# Designing a minibinder against a Ruminiclostridium pyridoxamine 5'-phosphate oxidase

A loop glutamine, flanked by a proline and a leucine, is the landmark of this site on pyridoxine/pyridoxamine 5'-phosphate oxidase from Ruminiclostridium. A short helix follows it, and a polar, charged patch completes the site. The binder is a 77-residue minibinder. All structures and effects described here come from computational prediction, and none has been measured.

Target sequence: MSIDKEEIKVYLNNSKTLALATVNEAGEPDIRTLGGYGVSGLEVYFATAKESNKVKQLESNNEVAVLFQHENQTIPDFVNVTLYGRALLTEGDDLGAGRQAILQRRPQLSSAIHNHNIYRIKTERIKVLDFKASEPAERVNTITL

Starting binder: VTEEVLLYDNPDLGVRVIARRRSPSRVDITVEYRDRDDGRWREFVTYSLNPRPGETPEEIAFFLDLGDVIAAVARRR

The two are predicted to dock like this:
């Protein structure tokens, strides 16, 4: 995968899950997979239960990292994408847009999503690992936004 | 009509997750805890999912972040 933004968007949208890393109140990492997300440009909306520990973590520290890695890849046909940024609680029109982005991928959430916080990850930096690049030096690329 | 599916059960934590199909288009996912005072199972939260035809509760429960909810329930009891 190149640094092409459209290829990155397609990759993010076609992943089954993402892995979301957060920082807890003690400054320690925490991580989990999420299937309930949607993509808008190079930004990501995800849904989480209001009772989830990550809600308090994000109130304390909104810095996040997100890994997208498709299942069943074999070298050299291997790609992953990491986003770095901040998770912002959505309100108003942004909340509606976030719900729609998520429901486009996961219509099964049409009822449950209304009981969830919707966060927008404002992406600041993207790292792409792509083993298909012929030159080893081109297999890891970073974009700062 | 419907079979309950036990998606998660941890007796030591006193937390379980049960899926109940209410109709072809509705599955209720309930997170329950065992009350330490009386030993009864109590509902913490229920999420309603809307499966596509042929989808199982196990397949679609994946779209919820139940792990963090389970952890939150265990800490708040």
């Amino acid at each position: 995968m190149s640094i092409d933004k459209e290829e990155i968007k397609v990759y993010l949208n076609n992943s089954k899950t993402l892995a979301l890393a957060t920082v807890n109140e003690a400054g320690e990492p925490d991580i989990r997979t999420l299937g309930g997300y949607g993509v808008s440009g190079l930004e990501v909306y995800f849904a989480t239960a209001k009772e989830s520990n990550k809600v308090k973590q994000l109130e304390s520290n909104n810095e996040v990292a997100v890994l997208f890695q498709h299942e069943n890849q074999t070298i050299p046909d291997f790609v992953n994408v990491t986003l770095y940024g901040r998770a912002l609680l959505t309100e108003g029109d942004d909340l509606g847009a976030g719900r729609q982005a998520i429901l486009q991928r996961r219509p099964q959430l049409s009822s449950a999503i209304h009981n969830h916080n919707i966060y927008r990850i404002k992406t600041e930096r993207i790292k792409v690992l792509d083993f298909k690049a012929s030159e080893p030096a081109e297999r890891v690329n970073t974009i700062t936004l | 009509v419907t079979e309950e599916v036990l998606l998660y059960d941890n007796p030591d934590l006193g937390v379980r997750v049960i899926a109940r199909r209410r109709s072809p288009s509705r599955v209720d996912i309930t997170v329950e805890y065992r009350d330490r005072d009386d030993g009864r199972w109590r509902e913490f939260v229920t999420y309603s999912l809307n499966p596509r035809p042929g989808e199982t509760p196990e397949e679609i429960a994946f779209f919820l972040d139940l792990g963090d909810v389970i952890a939150a329930v265990a800490r708040r009891r």

At the outset, the binder's fourth strand and the loop after it run along target Q108 to H116. Binder F63 rests against target G35, R106, Q108 and L109, while binder D65 and D68 both pair with target K54. Each round is built on the current lead and compared with it. All replacements are in the binder.

## Round 1: P51A and R76Q

Together, P51A and R76Q are predicted to be deleterious. P51, in the loop after strand 4, only grazes target Q108, and R76, in helix 2, has no lasting contact. The variant cannot be placed reliably on the target. Proline restricts the backbone, so its loss may loosen the loop, though the contacts offer no explanation. The starting design remains the lead.

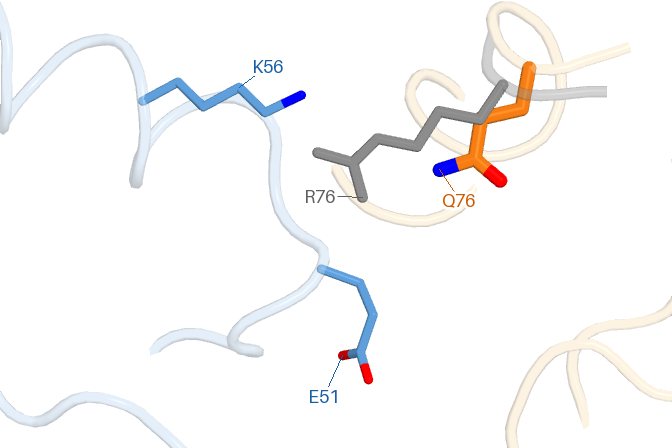
R76Q near target E51 and K56, with the old side chain in gray, the new one in orange and target residues in blue. Each close-up shows one of several predicted models, with close polar atoms joined by dashes; some don't hold up in repeat predictions, and the text doesn't count them.

## Round 2: F44H and N50H

Predicted affinity rises with F44H and N50H, and both are carried forward. On strand 4, F44 merely leans on target E51, whereas histidine hydrogen-bonds to it, plausibly a better match for a carboxylate. In the loop, H50 keeps the backbone pairing with target Q108 and a hydrogen bond to S111, but gives up the asparagine's bond to S110.

Binder Y47 loses its bond to target E51 and settles against A112, binder A72 reaches E51, and binder S48 loses its backbone bond to A112. Neither histidine can be credited alone.

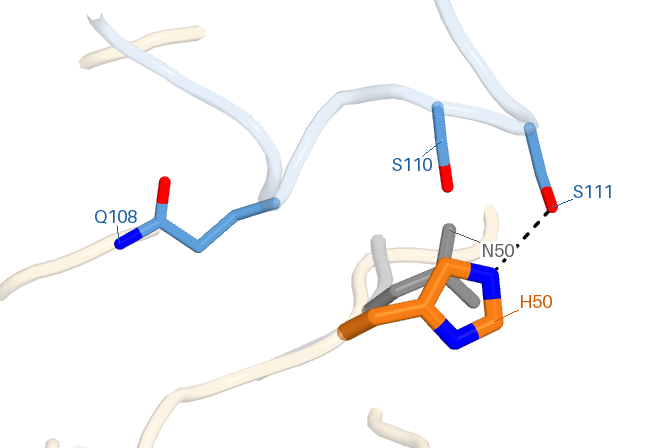
N50H with target Q108, S110 and S111.

## Round 3: R52S and I60K

The combination of R52S and I60K is predicted to be strongly deleterious. Loop residue R52 skims target P107 and Q108 in the current lead, and I60, in helix 1, skims Q108. The variant has no dependable bound structure. Such light contacts say little about why, although trading isoleucine for a charged lysine could disturb the binder's own packing.

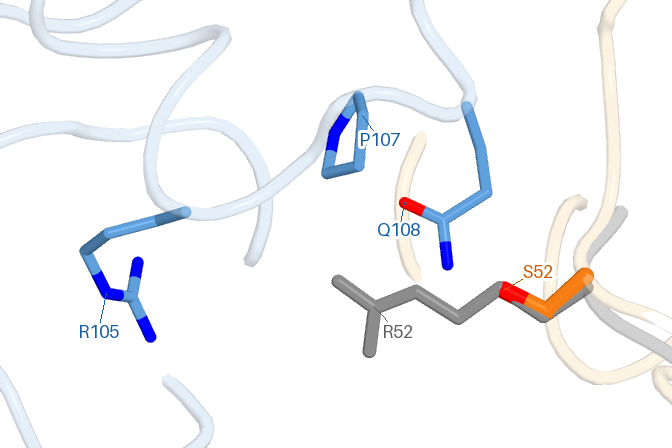
R52S near target R105, P107 and Q108, with the variant laid onto the earlier design's pose.

## Round 4: F63Y and D68E

F63Y with D68E is predicted to be neutral, so the lead is unchanged. In helix 1, tyrosine lies against target R106, Q108 and L109 just as phenylalanine does. In helix 2, glutamate keeps the aspartate's salt bridge to target K54 and its contact with S52, adding a salt bridge to R32 and a hydrogen bond to the N53 backbone. Preserving the ring and the charge seems tolerated, but the extra contacts bring no net gain.

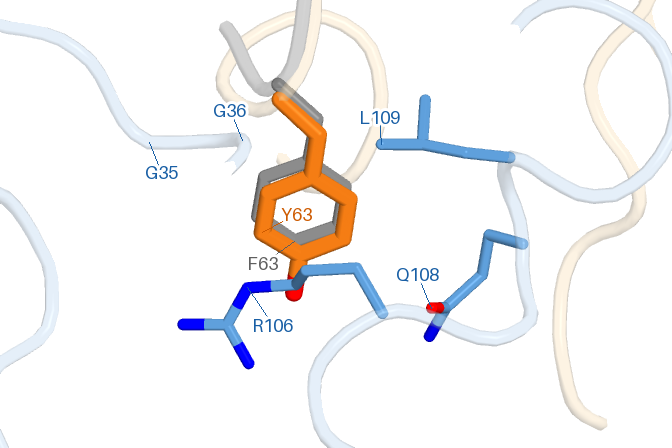
F63Y with target G35, G36, R106, Q108 and L109.

## Round 5: F63W and D68Y

With F63W and D68Y at the same two positions, predicted affinity falls sharply. No trustworthy complex emerges. Tryptophan may be too large for the space beside target R106, Q108 and L109, and tyrosine cannot replace the salt bridge from binder D68 to target K54. Either change could be responsible.

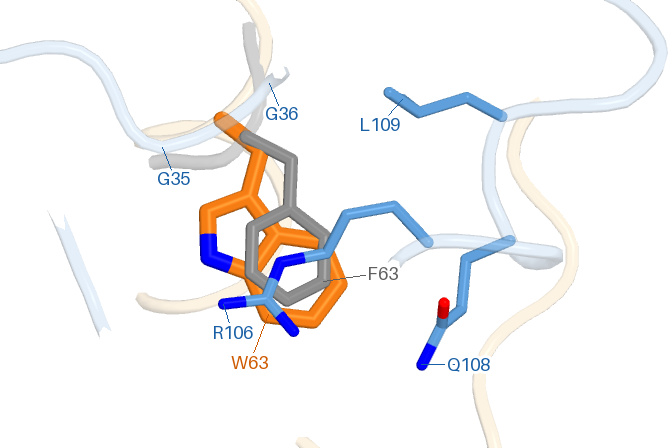
F63W with target G35, G36, R106, Q108 and L109.

## Round 6: R52Q and L64P

Predicted affinity falls when R52Q is paired with L64P. Q52 stays as distant from target P107 and Q108 as the arginine. L64, in the loop between the binder's helices, brushes target L109, A112 and H116; proline sits more firmly on L109 and makes a backbone hydrogen bond to H116. However, binder F62 loses target K16 and T17, which suggests that proline shifts the neighboring backbone.

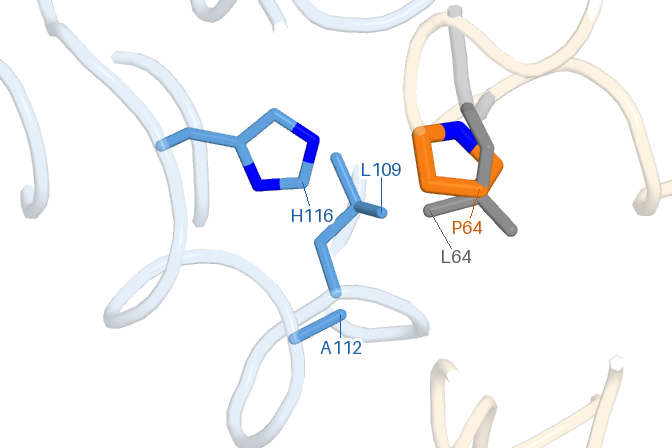
L64P with target L109, A112 and H116.

## Round 7: L49V and L64Q

L49V and L64Q are predicted to be highly deleterious as a pair. On strand 4, valine, like leucine, makes only glancing contact with target Q108, L109 and A112. Q64 likewise stays at the fringe of L109, A112 and H116.

Binder F63 loses target Q108 and binder A72 loses E51, while binder R52 and E55 gain Q108 and S48 regains its backbone bond. This mixed picture hardly explains the drop, but the two leucines may help support the binding face.

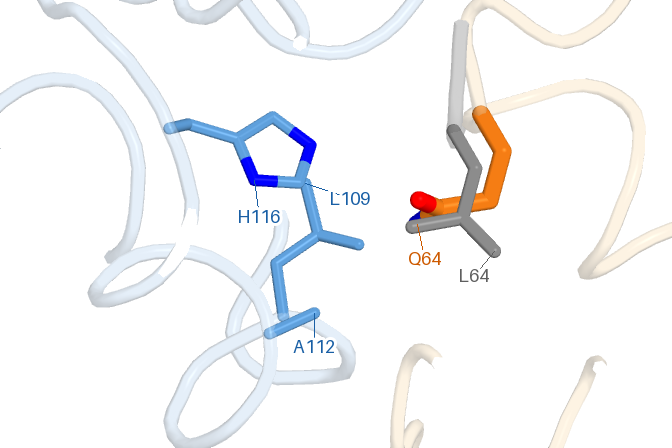
L64Q with target L109, A112 and H116.

## Round 8: L49F and D65A

A large fall in predicted affinity follows L49F and D65A. In the lead, loop residue D65 hydrogen-bonds to target T48 and forms a salt bridge with K54, and alanine can do neither. Phenylalanine also adds bulk where binder L49 lightly meets target Q108, L109 and A112. The variant's placement is too uncertain to distinguish these effects.

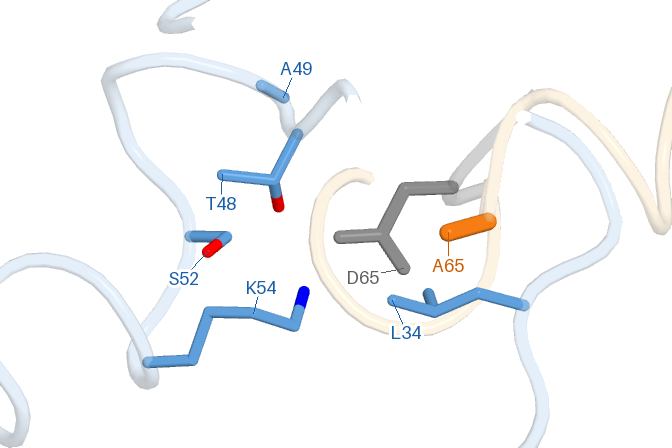
D65A near target L34, T48, A49, S52 and K54, with the variant laid onto the earlier design's pose.

## Round 9: R52H and F63Q

R52H plus F63Q is predicted to be severely deleterious. No reliable binding arrangement is found. Binder R52 has little contact to lose, whereas F63 covers target R106, Q108 and L109. Exchanging that broad nonpolar ring for a flexible amide is the likelier cause, though it is not tested alone.

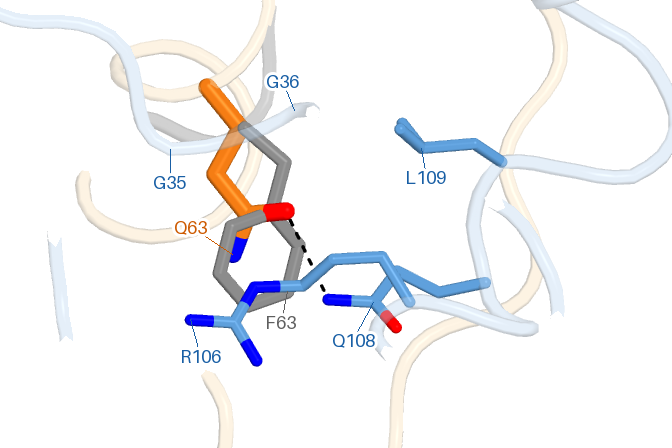
F63Q with target G35, G36, R106, Q108 and L109.

## Round 10: R52M and D65S

For R52M with D65S, predicted affinity falls. Methionine makes fuller contact with target Q108 than arginine does, binder S48 regains its backbone bond to A112, and binder R75 hydrogen-bonds to target N53. Serine, however, loses the aspartate's links to target T48 and K54 and only brushes T33 and L34. That loss probably outweighs the gains.

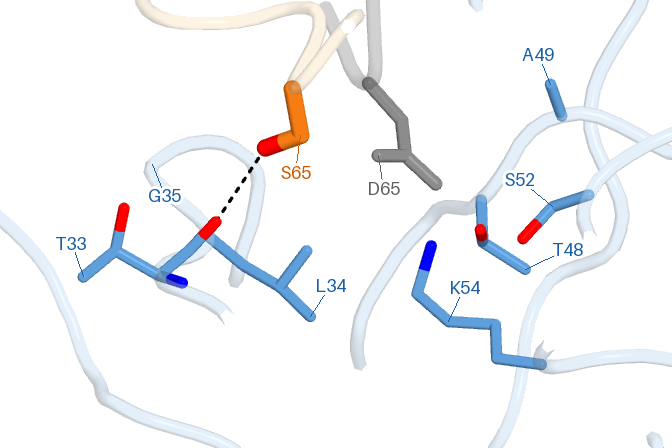
D65S with target T33, L34, G35, T48, A49, S52 and K54.

## Round 11: H50Y and L64N

Introducing H50Y and L64N is predicted to be strongly deleterious. The complex can no longer be modelled with confidence. Binder H50 ties its loop to target Q108 and S111, and a longer tyrosine may not fit that geometry. Asparagine also puts a polar group where binder L64 approaches target L109, A112 and H116.

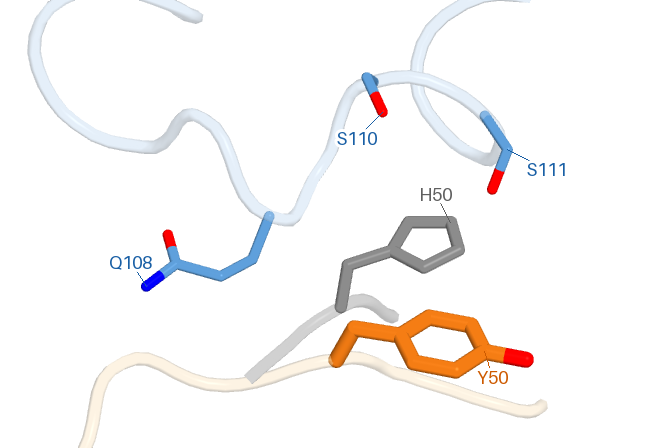
H50Y with target Q108, S110 and S111.

## Round 12: Y47V and R52M

Predicted affinity drops steeply with Y47V and R52M. The variant finds no convincing position on the target. Y47, on strand 4, lies across target A112 and H116, a span that valine probably cannot cover. Since M52 is compatible with a defined complex in round 10, suspicion falls mainly on the lost tyrosine.

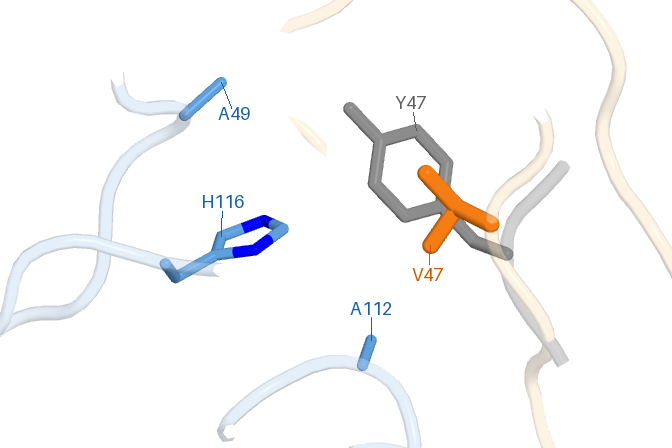
Y47V with target A49, A112 and H116.

## Round 13: R22Y and R52L

R22Y and R52L are predicted to be beneficial, and this variant becomes the current lead. Position 22, on strand 2, has no persistent target contact as either residue. L52 nestles against target Q108, which arginine only skims, and binder E55 closes in on Q108 too.

Leucine may suit the glutamine's methylene groups while removing a positive charge near target R105 and R106. An indirect contribution from Y22 remains possible.

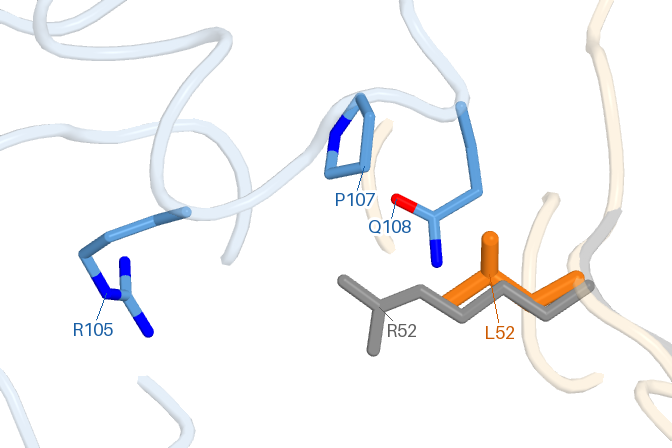
R52L with target R105, P107 and Q108.

## Round 14: S48I and F62R

With S48I and F62R, predicted affinity rises, and both join the lead. On strand 4, serine only grazes target Q108, S111 and A112. Isoleucine presses against S111 and restores the backbone hydrogen bond to A112, perhaps because its branched side chain steadies the strand.

In helix 1, R62 gives up the phenylalanine's contacts with target K16 and T17 and just brushes G35. Binder R75 now rests on target N53. The contacts point toward I48, but its effect is not isolated.

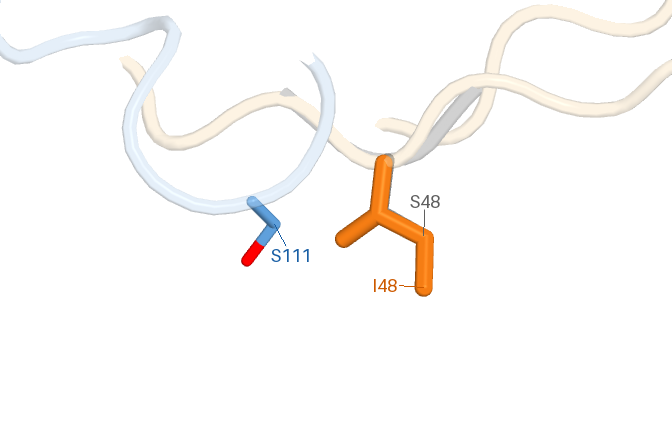
S48I with target S111.

## Round 15: R62Q and L64F

The pairing of R62Q and L64F is predicted to be highly deleterious. Q62 stays peripheral, near target K16 and G35. F64 meets target L109 and H116 more fully than leucine does, binder D65 gains a salt bridge to R32, and binder H44 leans on E51.

Meanwhile, binder Y47 loses target A112, binder L49 loses L109, and D65 loses its hydrogen bond to T48. The larger ring may win its contacts by displacing its neighbors.

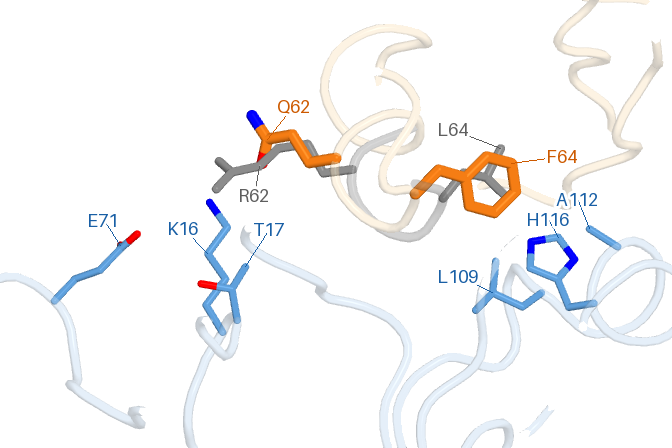
L64F and R62Q with target K16, T17, E71, L109, A112 and H116.

## Round 16: I48L and D68N

I48L and D68N bring a steep fall in predicted affinity. Leucine preserves the isoleucine's contacts with target S111 and A112. Asparagine rests against target S52 but forfeits the salt bridge to K54. Binder V69 gains target E51, while binder D65 and R75 ease away from T48 and N53, respectively. Given that glutamate is tolerated at binder position 68 in round 4, the missing charge is a plausible cause.

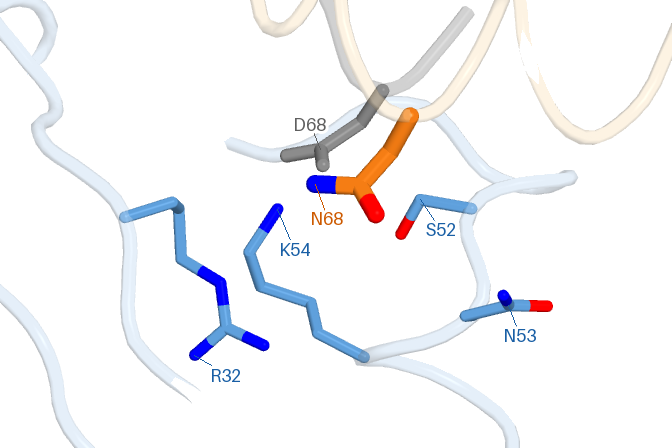
D68N with target R32, S52, N53 and K54.

## Round 17: I48V and A72M

Combining I48V with A72M is predicted to be deleterious. Valine keeps the contact with target S111 and the backbone bond to A112. In helix 2, methionine touches target E51 as alanine does, gaining no new partner. Binder R75 loses target N53, so the extra bulk may nudge the helix, but the contacts leave the cause unclear.

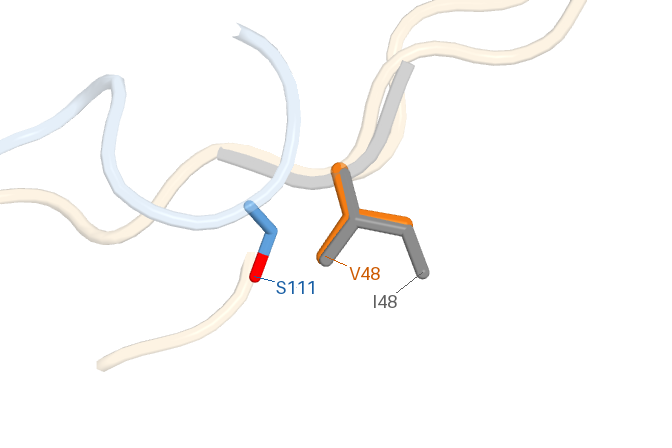
I48V with target S111.

## Round 18: F63L and D65E

Predicted affinity falls with F63L and D65E. L63 still reaches target R106, Q108 and L109 and adds G35. E65 keeps the bonds to target T48 and K54 and adds contact with L34, but loses the aspartate's hydrogen bond to the A49 backbone.

Binder I60 gains target Q108 and R75 switches to hydrogen bonding with N53, while binder L49 and E55 draw back from L109 and Q108. Even conservative replacements appear to disturb the fit here.

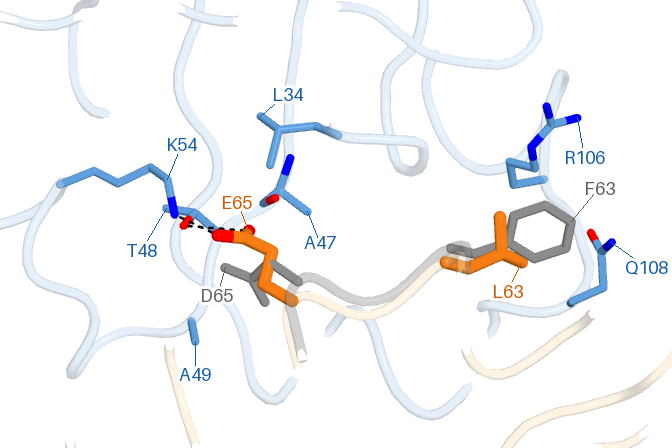
D65E and F63L with target L34, A47, T48, A49, K54, R106 and Q108.

## Round 19: L49F and L52F

L49F together with L52F is predicted to be strongly deleterious. Each ring widens the leucine's reach: F49 adds target A112 to L109, and F52 adds P107 to Q108. Binder Y47 moves from target A112 to A49, and binder F63 picks up G35. However, binder D65 loses target T48, and binder D68 comes close to the like-charged target D30. The added bulk seems to shift the binder at the expense of its polar contacts.

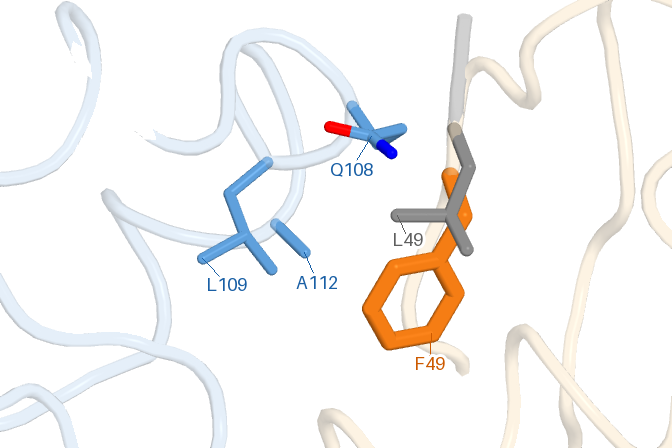
L49F with target Q108, L109 and A112.

## What this target wants

The best design is the round 14 lead, carrying R22Y, F44H, S48I, N50H, R52L and F62R. Its predicted affinity is far above that of the start, and its interface is modelled with confidence.

Final binder: VTEEVLLYDNPDLGVRVIARRYSPSRVDITVEYRDRDDGRWREHVTYILHPLPGETPEEIARFLDLGDVIAAVARRR

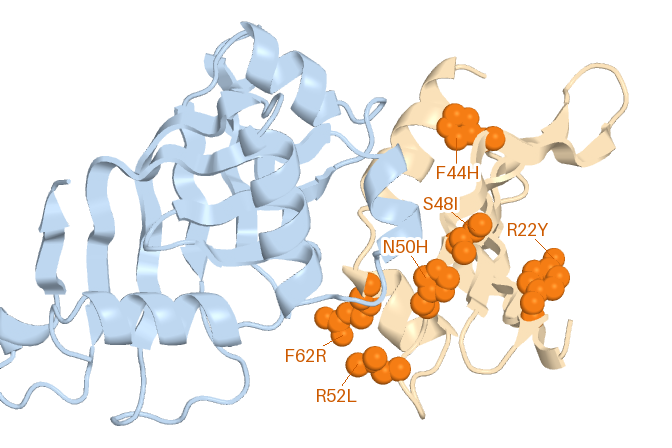
The whole final complex, with the target in pale blue, the binder in pale orange and side chains that differ from the start as orange spheres.

Because replacements come in pairs, preferences at single positions are inferences. Along target Q108 to H116, the predictions favor backbone hydrogen bonds from binder I48 and H50, supported by moderately sized nonpolar side chains: isoleucine at 48 and leucine at 49, 52 and 64. Binder H50 also bonds to target S111, and binder E55 to Q108. Aromatic rings are favored in two places on the binder: Y47 over target A112, N115 and H116, and phenylalanine or tyrosine at 63 over target R106, Q108 and L109.

At the polar patch, the predictions favor two binder carboxylates facing target K54: aspartate at 65, which also bonds to target T48 and A49, and aspartate or glutamate at 68. Binder H44 and a small A72 meet target E51, and binder R75 meets N53.

The predictions disfavor removing either carboxylate, dropping the rings at binder 47 or 63, making binder 64 polar, and adding large aromatics at binder 49, 50 or 64 or tryptophan at 63. A new contact seems to help only when the rest of the interface stays seated.